Student: The target is Group II intron maturase-specific domain-containing protein, from Erysipelotrichales.
Target sequence: MTKTKVCRPNGLKYLGYSFFQRNGWKPKPHIKSVEKLKAKLHELTIRSKSISMESRIAKINSVIRGWVNYFRICEMKTVLRTIDKWLRVRIRMCIWKQWKTIQKRRRALMKLGAPRWLAEGLSNSRKGCMAIAKGGLGSFISEKILKLKGLLSLTDHYQEVHSY
Starting nanobody, numbered sequentially from its first residue: QVQLQESGGGLVQAGGSLRLSCTASGRTFSIYYMGWFRQAPGKEREFVATVLLDYDITDYADSVKGRFTISRDNAKNTVYLQMNSLKPEDTAVYYCAADTDGYGYNRDNYDYWGQGTQVTVSS

The predicted pose of the binder on its target:
Amino acid sequence: MTKTKVCRPNGLKYLGYSFFQRNGWKPKPHIKSVEKLKAKLHELTIRSKSISMESRIAKINSVIRGWVNYFRICEMKTVLRTIDKWLRVRIRMCIWKQWKTIQKRRRALMKLGAPRWLAEGLSNSRKGCMAIAKGGLGSFISEKILKLKGLLSLTDHYQEVHSY
Amino acid sequence: QVQLQESGGGLVQAGGSLRLSCTASGRTFSIYYMGWFRQAPGKEREFVATVLLDYDITDYADSVKGRFTISRDNAKNTVYLQMNSLKPEDTAVYYCAADTDGYGYNRDNYDYWGQGTQVTVSS
Repeated sequence: MTKTKVCRPNGLKYLGYSFFQRNGWKPKPHIKSVEKLKAKLHELTIRSKSISMESRIAKINSVIRGWVNYFRICEMKTVLRTIDKWLRVRIRMCIWKQWKTIQKRRRALMKLGAPRWLAEGLSNSRKGCMAIAKGGLGSFISEKILKLKGLLSLTDHYQEVHSY
Repeated sequence: QVQLQESGGGLVQAGGSLRLSCTASGRTFSIYYMGWFRQAPGKEREFVATVLLDYDITDYADSVKGRFTISRDNAKNTVYLQMNSLKPEDTAVYYCAADTDGYGYNRDNYDYWGQGTQVTVSS
């Protein structure tokens, strides 16, 4: 049985949780728990990792389900929204790297709805993978496309299990 | 919020040249595409040219390809339309437009517009 501390609960770490005061004490994930999640998701989105996109997404979804389910009682929408946006950029980088060649990138962008002049321009760009993923790819490798590829959103899953 | 101000319009003889400028102000870091449109009296506004700013990737209406060139100066948040070999059919009010949501490759997806500058090409 865990010993109860007699102290103010804000900042108190307990089983990966911390607490803050807003109309009473409310749980949130401890900052180290959030850092651990991001580190794990970062490792799964390293572009040099030689795994299929399908396998990568399955592993990411497993991590998301486990972490969000554990912390489902927390008020954490803003931090999850931020991680969702960051993760989408990371996945776009991986997809861009997997396409490898200018010709594959052009064909893939056109299949996703890009006009030829734009697909040619983006695929021939000398800008780095991060820059392309932040600026040029979001209109084509959209949030909807990533969802169709099976990527689970942290915020969507949280809304499902938090209101459960 | 983005504000656009055109300049450089005027009267020119057929075969001549003119250079339009459009300067963006406000939240300029949010702009993906800047483009030029034009509207002749009694006609609908039509697309002329666009550029995806960070990549300098351009597109043109067929009617102006080879004669018009869109370019930009990042230091001044300015795009230009160099118009060569002008024809009386190019007479119109020219509008600068900006896209801030990333869909400016679709000619109908421009959210911010300048006031317009008149270009008149005499025979």
Everything said here about structure or binding comes from computational prediction, not from measurement. The first mutant carries Tyr33→Ile + Ile57→Val. What do the old residues do?

Tutor: Tyr33, in CDR1, makes only light contact with the target's Trp117 and Leu118. Ile57, in CDR2, does more, lying against the target's Trp117, Leu118, Gly121 and Leu122. With both edits in place, predicted binding is much weaker, and the model no longer settles on a placement for the nanobody. Both edits trim side chains that face a hydrophobic patch, so lost contact area is a plausible reason, but the pair doesn't show which edit matters more. The parent stays as it was.

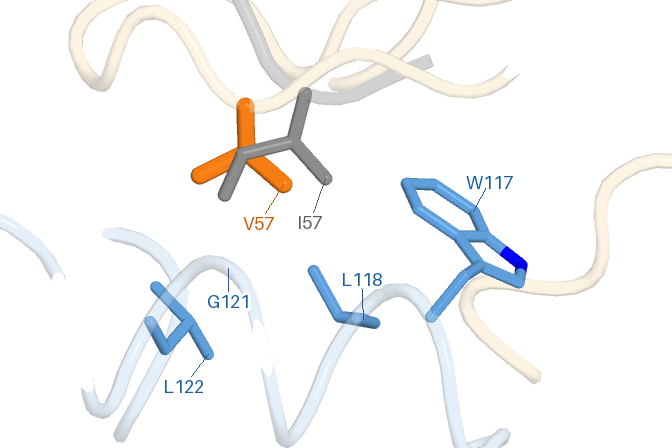
Close-up of Ile57→Val beside the target's Trp117, Leu118, Gly121 and Leu122, with the old side chain in gray, the new one in orange and the target's residues in blue. Here and below, any dashes link polar atoms that lie close in one sampled model; some don't hold up in repeat predictions, and the text doesn't count them.

Student: Next, on the same parent, comes Asp54→Leu + Gly102→Phe. Are those side chains in contact with the target?

Tutor: Their backbones are. Asp54, in CDR2, makes a backbone hydrogen bond to the target's Lys127, and Gly102, in CDR3, makes one to the target's Ser139. This mutant is far less likely to bind, by the model, and again has no reliable placement. Leu54 gives up a negative charge near a lysine, while Phe102 puts a bulky ring where glycine has no side chain at all. Either could be to blame, so this is an inference about the pair. The parent is unchanged.

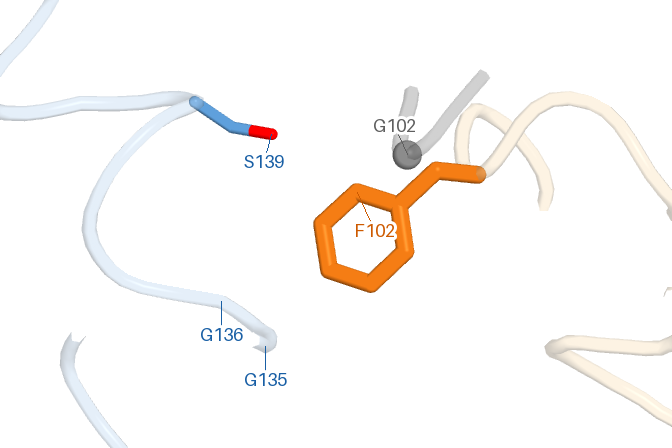
Close-up of Gly102→Phe with the target's Gly135, Gly136 and Ser139.

Student: Now Tyr55→Trp + Tyr103→Phe. One aromatic replaces another at both positions. What is at stake?

Tutor: Tyr55, in CDR2, rests against the target's Leu122, Lys127 and Ile132, and its side chain hydrogen-bonds to the backbone of the target's Ala131. Tyr103, in CDR3, only grazes the target's Ser139. Predicted binding is essentially unchanged, so the parent is kept. Trp55 retains the hydrogen bond to Ala131 and reaches Ser125 and Gly136, but loses its contact with Lys127. Nearby, the binder's Asp56 forms a salt bridge with that lysine, and Phe29 and Tyr32 pick up contacts with the target's Lys134. Phe103 loses its light touch on Ser139. Why the new contacts bring no net gain is not clear from the contacts themselves.

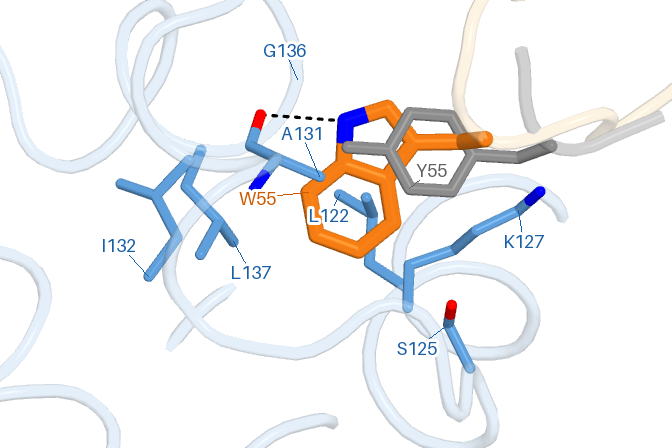
Close-up of Tyr55→Trp among target residues including Leu122, Lys127, Ala131, Ile132 and Gly136.

Student: What about Thr50→Phe + Asp54→Gln?

Tutor: Thr50, in CDR2, sits lightly near the target's Trp117, and Asp54 holds the backbone hydrogen bond to the target's Lys127. The calculation strongly disfavors this mutant, and no dependable pose comes out of it. Gln54 is polar but uncharged, so it lacks aspartate's attraction to a lysine, and Phe50 is much larger than threonine. Both are reasonable suspects, and nothing here separates them. The parent carries on without either edit.

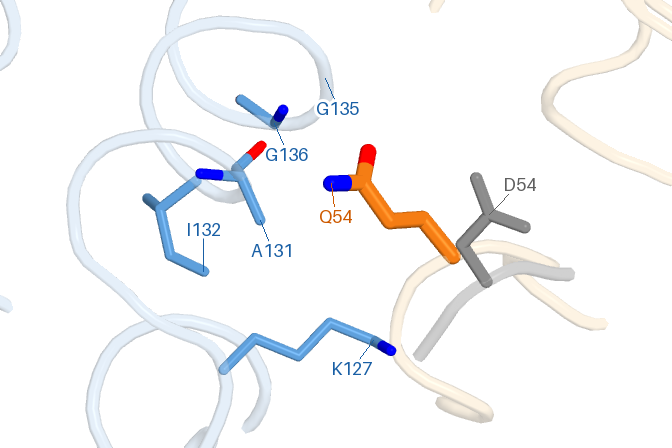
Close-up of Asp54→Gln, laid onto the earlier design's pose, near the target's Lys127, Ala131, Ile132, Gly135 and Gly136.

Student: Then Phe29→Ser + Asn106→Ser. Where are these two?

Tutor: Phe29 is in CDR1 and Asn106 in CDR3, and neither has a steady contact with the target in the parent. Even so, the mutant comes out behind in the prediction, by a plain margin though not among the largest, and its placement is uncertain. Direct contacts don't explain that. One possibility is that replacing a large hydrophobic phenylalanine with a small polar serine disturbs the binder's own loop, but that is only a guess. Neither edit is kept.

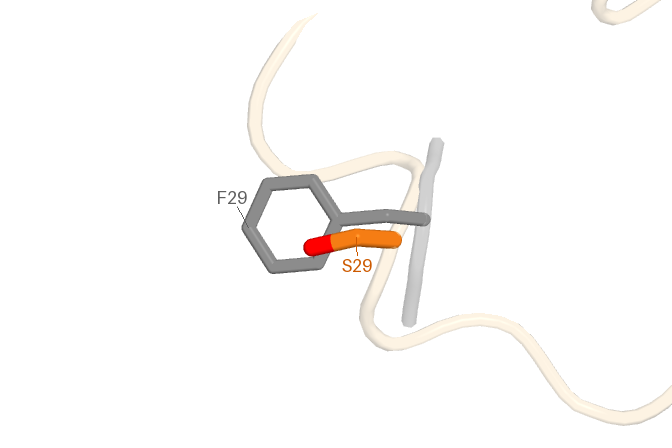
Close-up of Phe29→Ser, with no target residue close enough to be drawn.

Student: Asp54→Thr + Asp59→Phe changes two aspartates at once. What does Asp59 do?

Tutor: Asp59, in CDR2, hydrogen-bonds with the target's Trp117 and also lies against it. Asp54 has its backbone bond to the target's Lys127. Predicted binding is greatly reduced, with no trustworthy pose. The mutant loses two negative charges, and Phe59 has no polar group in its side chain to hydrogen-bond with the tryptophan. That may be the reason, though the edits can't be told apart. The parent still has both aspartates.

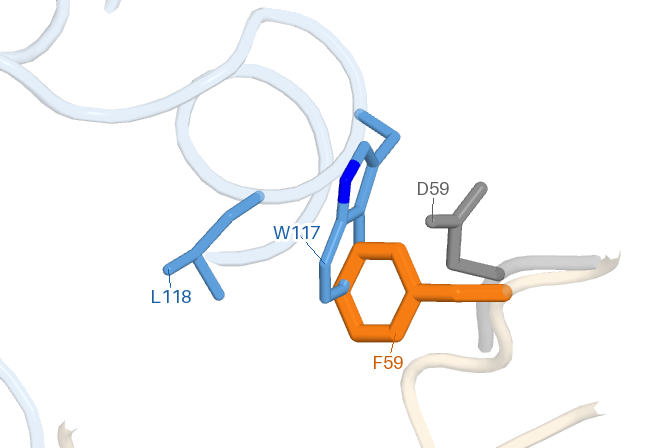
Close-up of Asp59→Phe, laid onto the earlier design's pose, with the target's Trp117 and Leu118.

Student: And Asp54→Trp + Asp59→Ile, at the same two places?

Tutor: The old contacts are the same: Lys127 for Asp54's backbone, Trp117 for Asp59. The mutant falls far behind in the prediction, and its position on the target is unresolved. Two charged residues become hydrophobic ones, one of them very large, so lost polarity and added bulk both fit the result. The parent is retained.

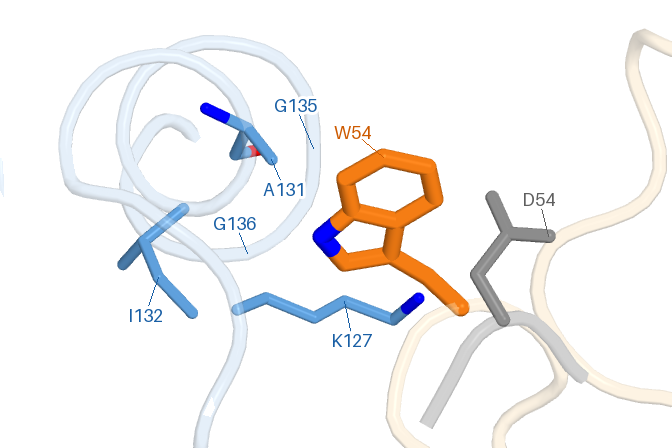
Close-up of Asp54→Trp, laid onto the earlier design's pose, near the target's Lys127, Ala131, Ile132, Gly135 and Gly136.

Student: Asn is closer to Asp in size and can still hydrogen-bond. How does Leu52→Arg + Asp59→Asn do?

Tutor: Leu52, in CDR2, brushes the target's Leu118 and Leu122, while Asp59 has its hydrogen bond and contact with Trp117. By the model, this mutant is much less likely to bind, and it finds no stable placement. Arg52 brings a long, positively charged side chain to a spot beside two leucines, which is a likely mismatch. Asn59 drops a negative charge, so it can't be cleared. The parent remains the same.

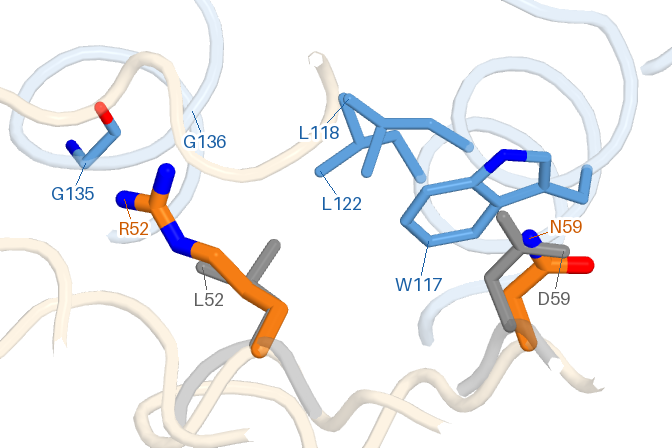
Close-up of Leu52→Arg + Asp59→Asn with the target's Trp117, Leu118, Leu122, Gly135 and Gly136.

Student: Next is Asp54→Ser + Asp59→Tyr. Both new side chains have a hydroxyl.

Tutor: They replace the residue whose backbone bonds to the target's Lys127 and the one that contacts the target's Trp117. Predicted binding is far weaker, again without a convincing pose. Hydroxyls are polar but carry no negative charge, so the loss of charge is one candidate reason, and the size of Tyr59 is another. The parent is still the starting design.

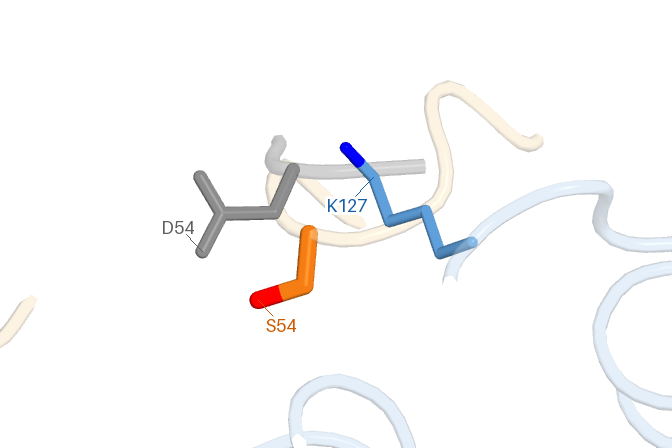
Close-up of Asp54→Ser, laid onto the earlier design's pose, with the target's Lys127.

Student: Asp59→Ser + Tyr105→Phe leaves Asp54 alone. What does Tyr105 touch?

Tutor: Tyr105, in CDR3, lies against the target's Pro115, Trp117, Leu118 and Phe140. Asp59 has the hydrogen bond with Trp117. This time predicted binding is about the same as the parent's, so the parent stays. Ser59 still rests on Trp117 but loses the hydrogen bond, and Phe105 keeps all four of tyrosine's contacts. The inference is that neither Asp59's hydrogen bond nor Tyr105's hydroxyl is indispensable, at least in this pairing.

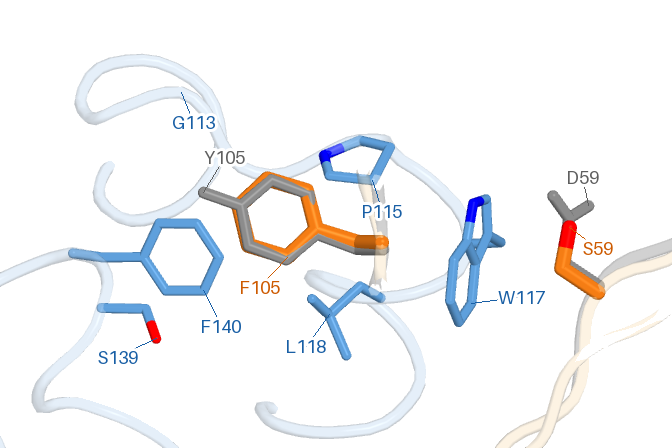
Close-up of Asp59→Ser + Tyr105→Phe with target residues including Pro115, Trp117, Leu118 and Phe140.

Student: Back to position 55, with Tyr55→Phe + Tyr103→Gln. Doesn't that give up a hydrogen bond?

Tutor: It does put one at risk: Tyr55's side chain bonds to the backbone of the target's Ala131, besides touching Leu122, Lys127 and Ile132. Tyr103 has only its faint contact with Ser139. The mutant is strongly favored by the calculation, and both edits are carried forward into a new parent. Phe55 loses the hydrogen bond, keeps the other three contacts and adds Gly135. Gln103 touches Ser139 as lightly as before. A side chain without a hydroxyl may suit this largely hydrophobic pocket better, but the edits come together, so Gln103 may share the credit.

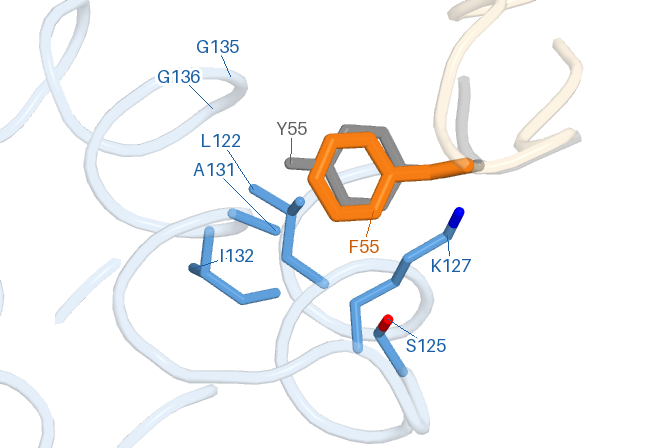
Close-up of Tyr55→Phe with target residues including Leu122, Lys127, Ala131, Ile132 and Gly135.

Student: On that new parent, Phe55→Leu + Asp111→Gln. Is Asp111 at the interface?

Tutor: No, Asp111 is in CDR3 without a steady target contact. Phe55 touches the target's Leu122, Lys127, Ile132 and Gly135. Predicted binding is improved again, by a plain margin, so this mutant becomes the parent, with Leu55, Gln103 and Gln111. Leu55 meets Lys127, Ala131, Ile132 and Gly135, giving up Leu122. Thr50 now rests against Trp117, while Asp54's backbone loses its hydrogen bond to Lys127. Leucine is hydrophobic and smaller than phenylalanine, which may fit the pocket better. Gln111 still touches nothing, yet its contribution can't be ruled out.

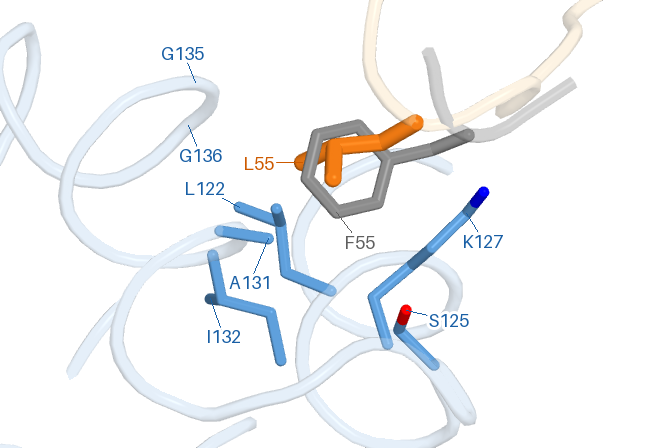
Close-up of Phe55→Leu with target residues including Leu122, Lys127, Ala131, Ile132 and Gly135.

Student: Now Ile57→Met + Tyr105→Phe. Phe105 has appeared before, so is Met57 the real question?

Tutor: Largely, though the parent is different now. Ile57 touches the target's Trp117, Leu118, Gly121 and Leu122, and Tyr105 touches Pro115, Trp117, Leu118 and Phe140. Predicted binding is weaker by a plain margin, and the parent holds. Met57 and Phe105 both lose Trp117, and Leu55 loses Ala131. Less contact with the tryptophan is a likely reason. Since Phe105 keeps that contact in the earlier pairing, suspicion leans toward Met57, without proof.

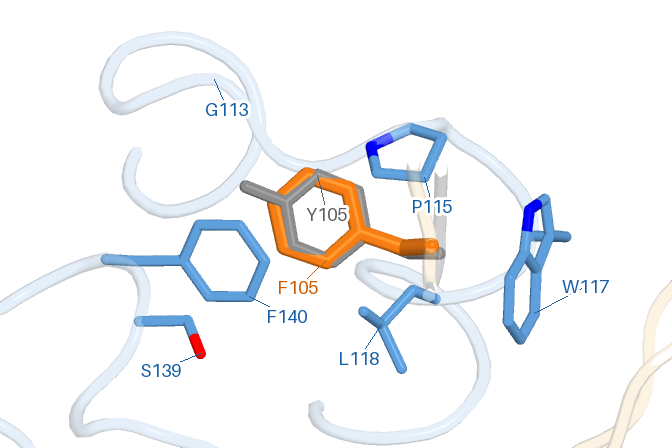
Close-up of Tyr105→Phe with target residues including Pro115, Trp117, Leu118 and Phe140.

Student: Leu55→Val + Asp59→Phe?

Tutor: Leu55 fills the spot by the target's Lys127, Ala131, Ile132 and Gly135, and Asp59 bonds with and touches Trp117. The mutant comes out far behind in the prediction, with no settled pose. Val55 is hydrophobic but smaller, so it may fill the pocket less well. Phe59 also appears in an earlier mutant that does badly, so it may be just as responsible. Leu55 and Asp59 both stay in the parent.

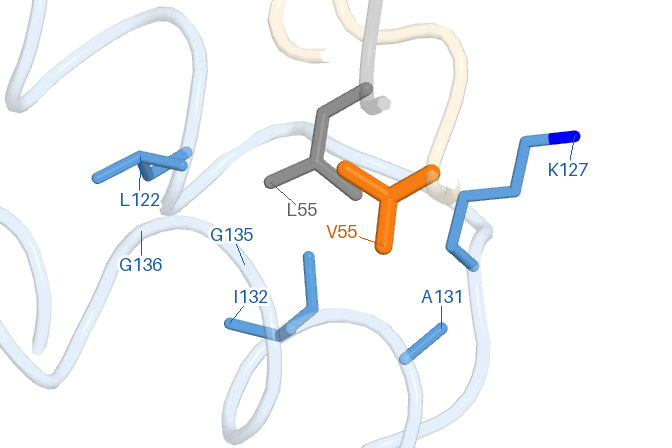
Close-up of Leu55→Val with target residues including Lys127, Ala131, Ile132 and Gly135.

Student: What happens with Leu52→Lys + Asp56→Asn?

Tutor: In this parent, Leu52 lightly meets the target's Leu118, Gly135 and Gly136, and Asp56 sits near Lys127. Predicted binding is much reduced, and the nanobody shifts to a different position. Neither new residue has a steady target contact there. Leu55 loses Ala131 and Gly135, and Gly102 loses its backbone bond to Ser139. Lys52 places a positive charge in a mostly nonpolar spot, and Asn56 removes a negative one near a lysine, so charge is a reasonable explanation for the pair. The parent is not altered.

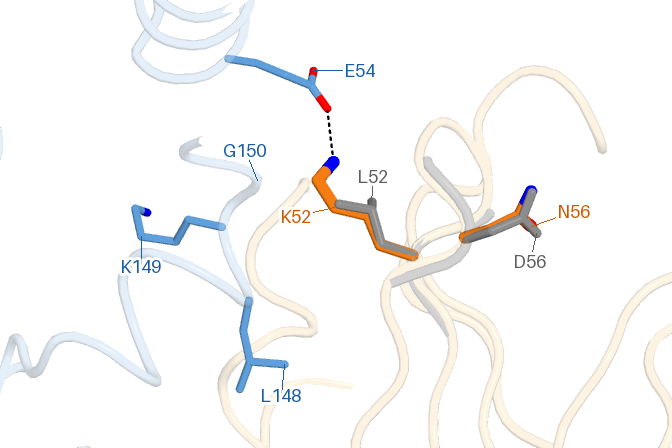
Close-up of Leu52→Lys + Asp56→Asn, with the old binder laid onto the new pose, near the target's Glu54, Leu148, Lys149 and Gly150.

Student: And Tyr33→Pro + Asp59→Thr?

Tutor: Tyr33 has its light contact with the target's Trp117 and Leu118, and Asp59 its bond and contact with Trp117. The calculation disfavors this mutant by a large margin, and the pose is lost. Thr59 resembles the serine that is tolerated in another pairing, so Pro33, which is rigid and lacks an aromatic ring, is the likelier problem. That remains an inference across different parents.

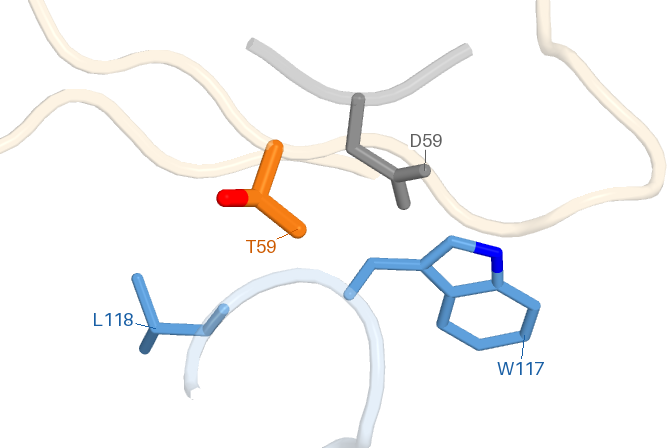
Close-up of Asp59→Thr with the target's Trp117 and Leu118.

Student: So which design finishes as the overall best?

Tutor: The parent with Tyr55→Leu + Tyr103→Gln + Asp111→Gln relative to the start. By the model it is far more likely to bind than the starting design, and its predicted pose is a confident one.
Final sequence: QVQLQESGGGLVQAGGSLRLSCTASGRTFSIYYMGWFRQAPGKEREFVATVLLDLDITDYADSVKGRFTISRDNAKNTVYLQMNSLKPEDTAVYYCAADTDGQGYNRDNYQYWGQGTQVTVSS

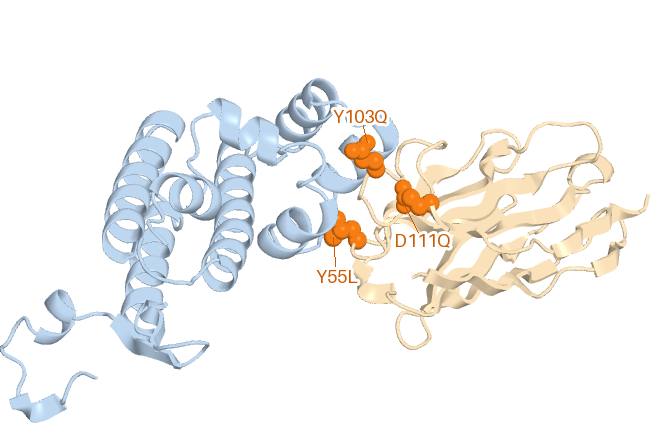
The whole final complex, with the target in pale blue, the binder in pale orange and the side chains that differ from the start as orange spheres.

Student: What does this target want from a binder, then?

Tutor: The predictions favor a hydrophobic CDR2 centered on positions 55 and 57. Position 55 faces the target's Lys127, Ala131, Ile132 and Gly135, and leucine does best there, ahead of phenylalanine, with tyrosine and tryptophan further back, though every change comes with a partner. At 57, isoleucine covers Trp117, Leu118, Gly121 and Leu122, and the mutants with valine or methionine both lose ground. Position 105 needs an aromatic ring against Pro115, Trp117, Leu118 and Phe140; phenylalanine is level with tyrosine in one pairing and part of a weaker mutant in another.

Aspartate is the safe choice at 54, since all five replacements sit in mutants that do much worse, even though its backbone bond to Lys127 proves dispensable. At 59, aspartate is also the safe choice, with serine tolerated once. It is best to avoid positive charge at 52, and to be wary of replacing Tyr33 or putting bulk at Gly102, whose backbone bonds to Ser139. Because the edits come in pairs, these remain leads to test one at a time.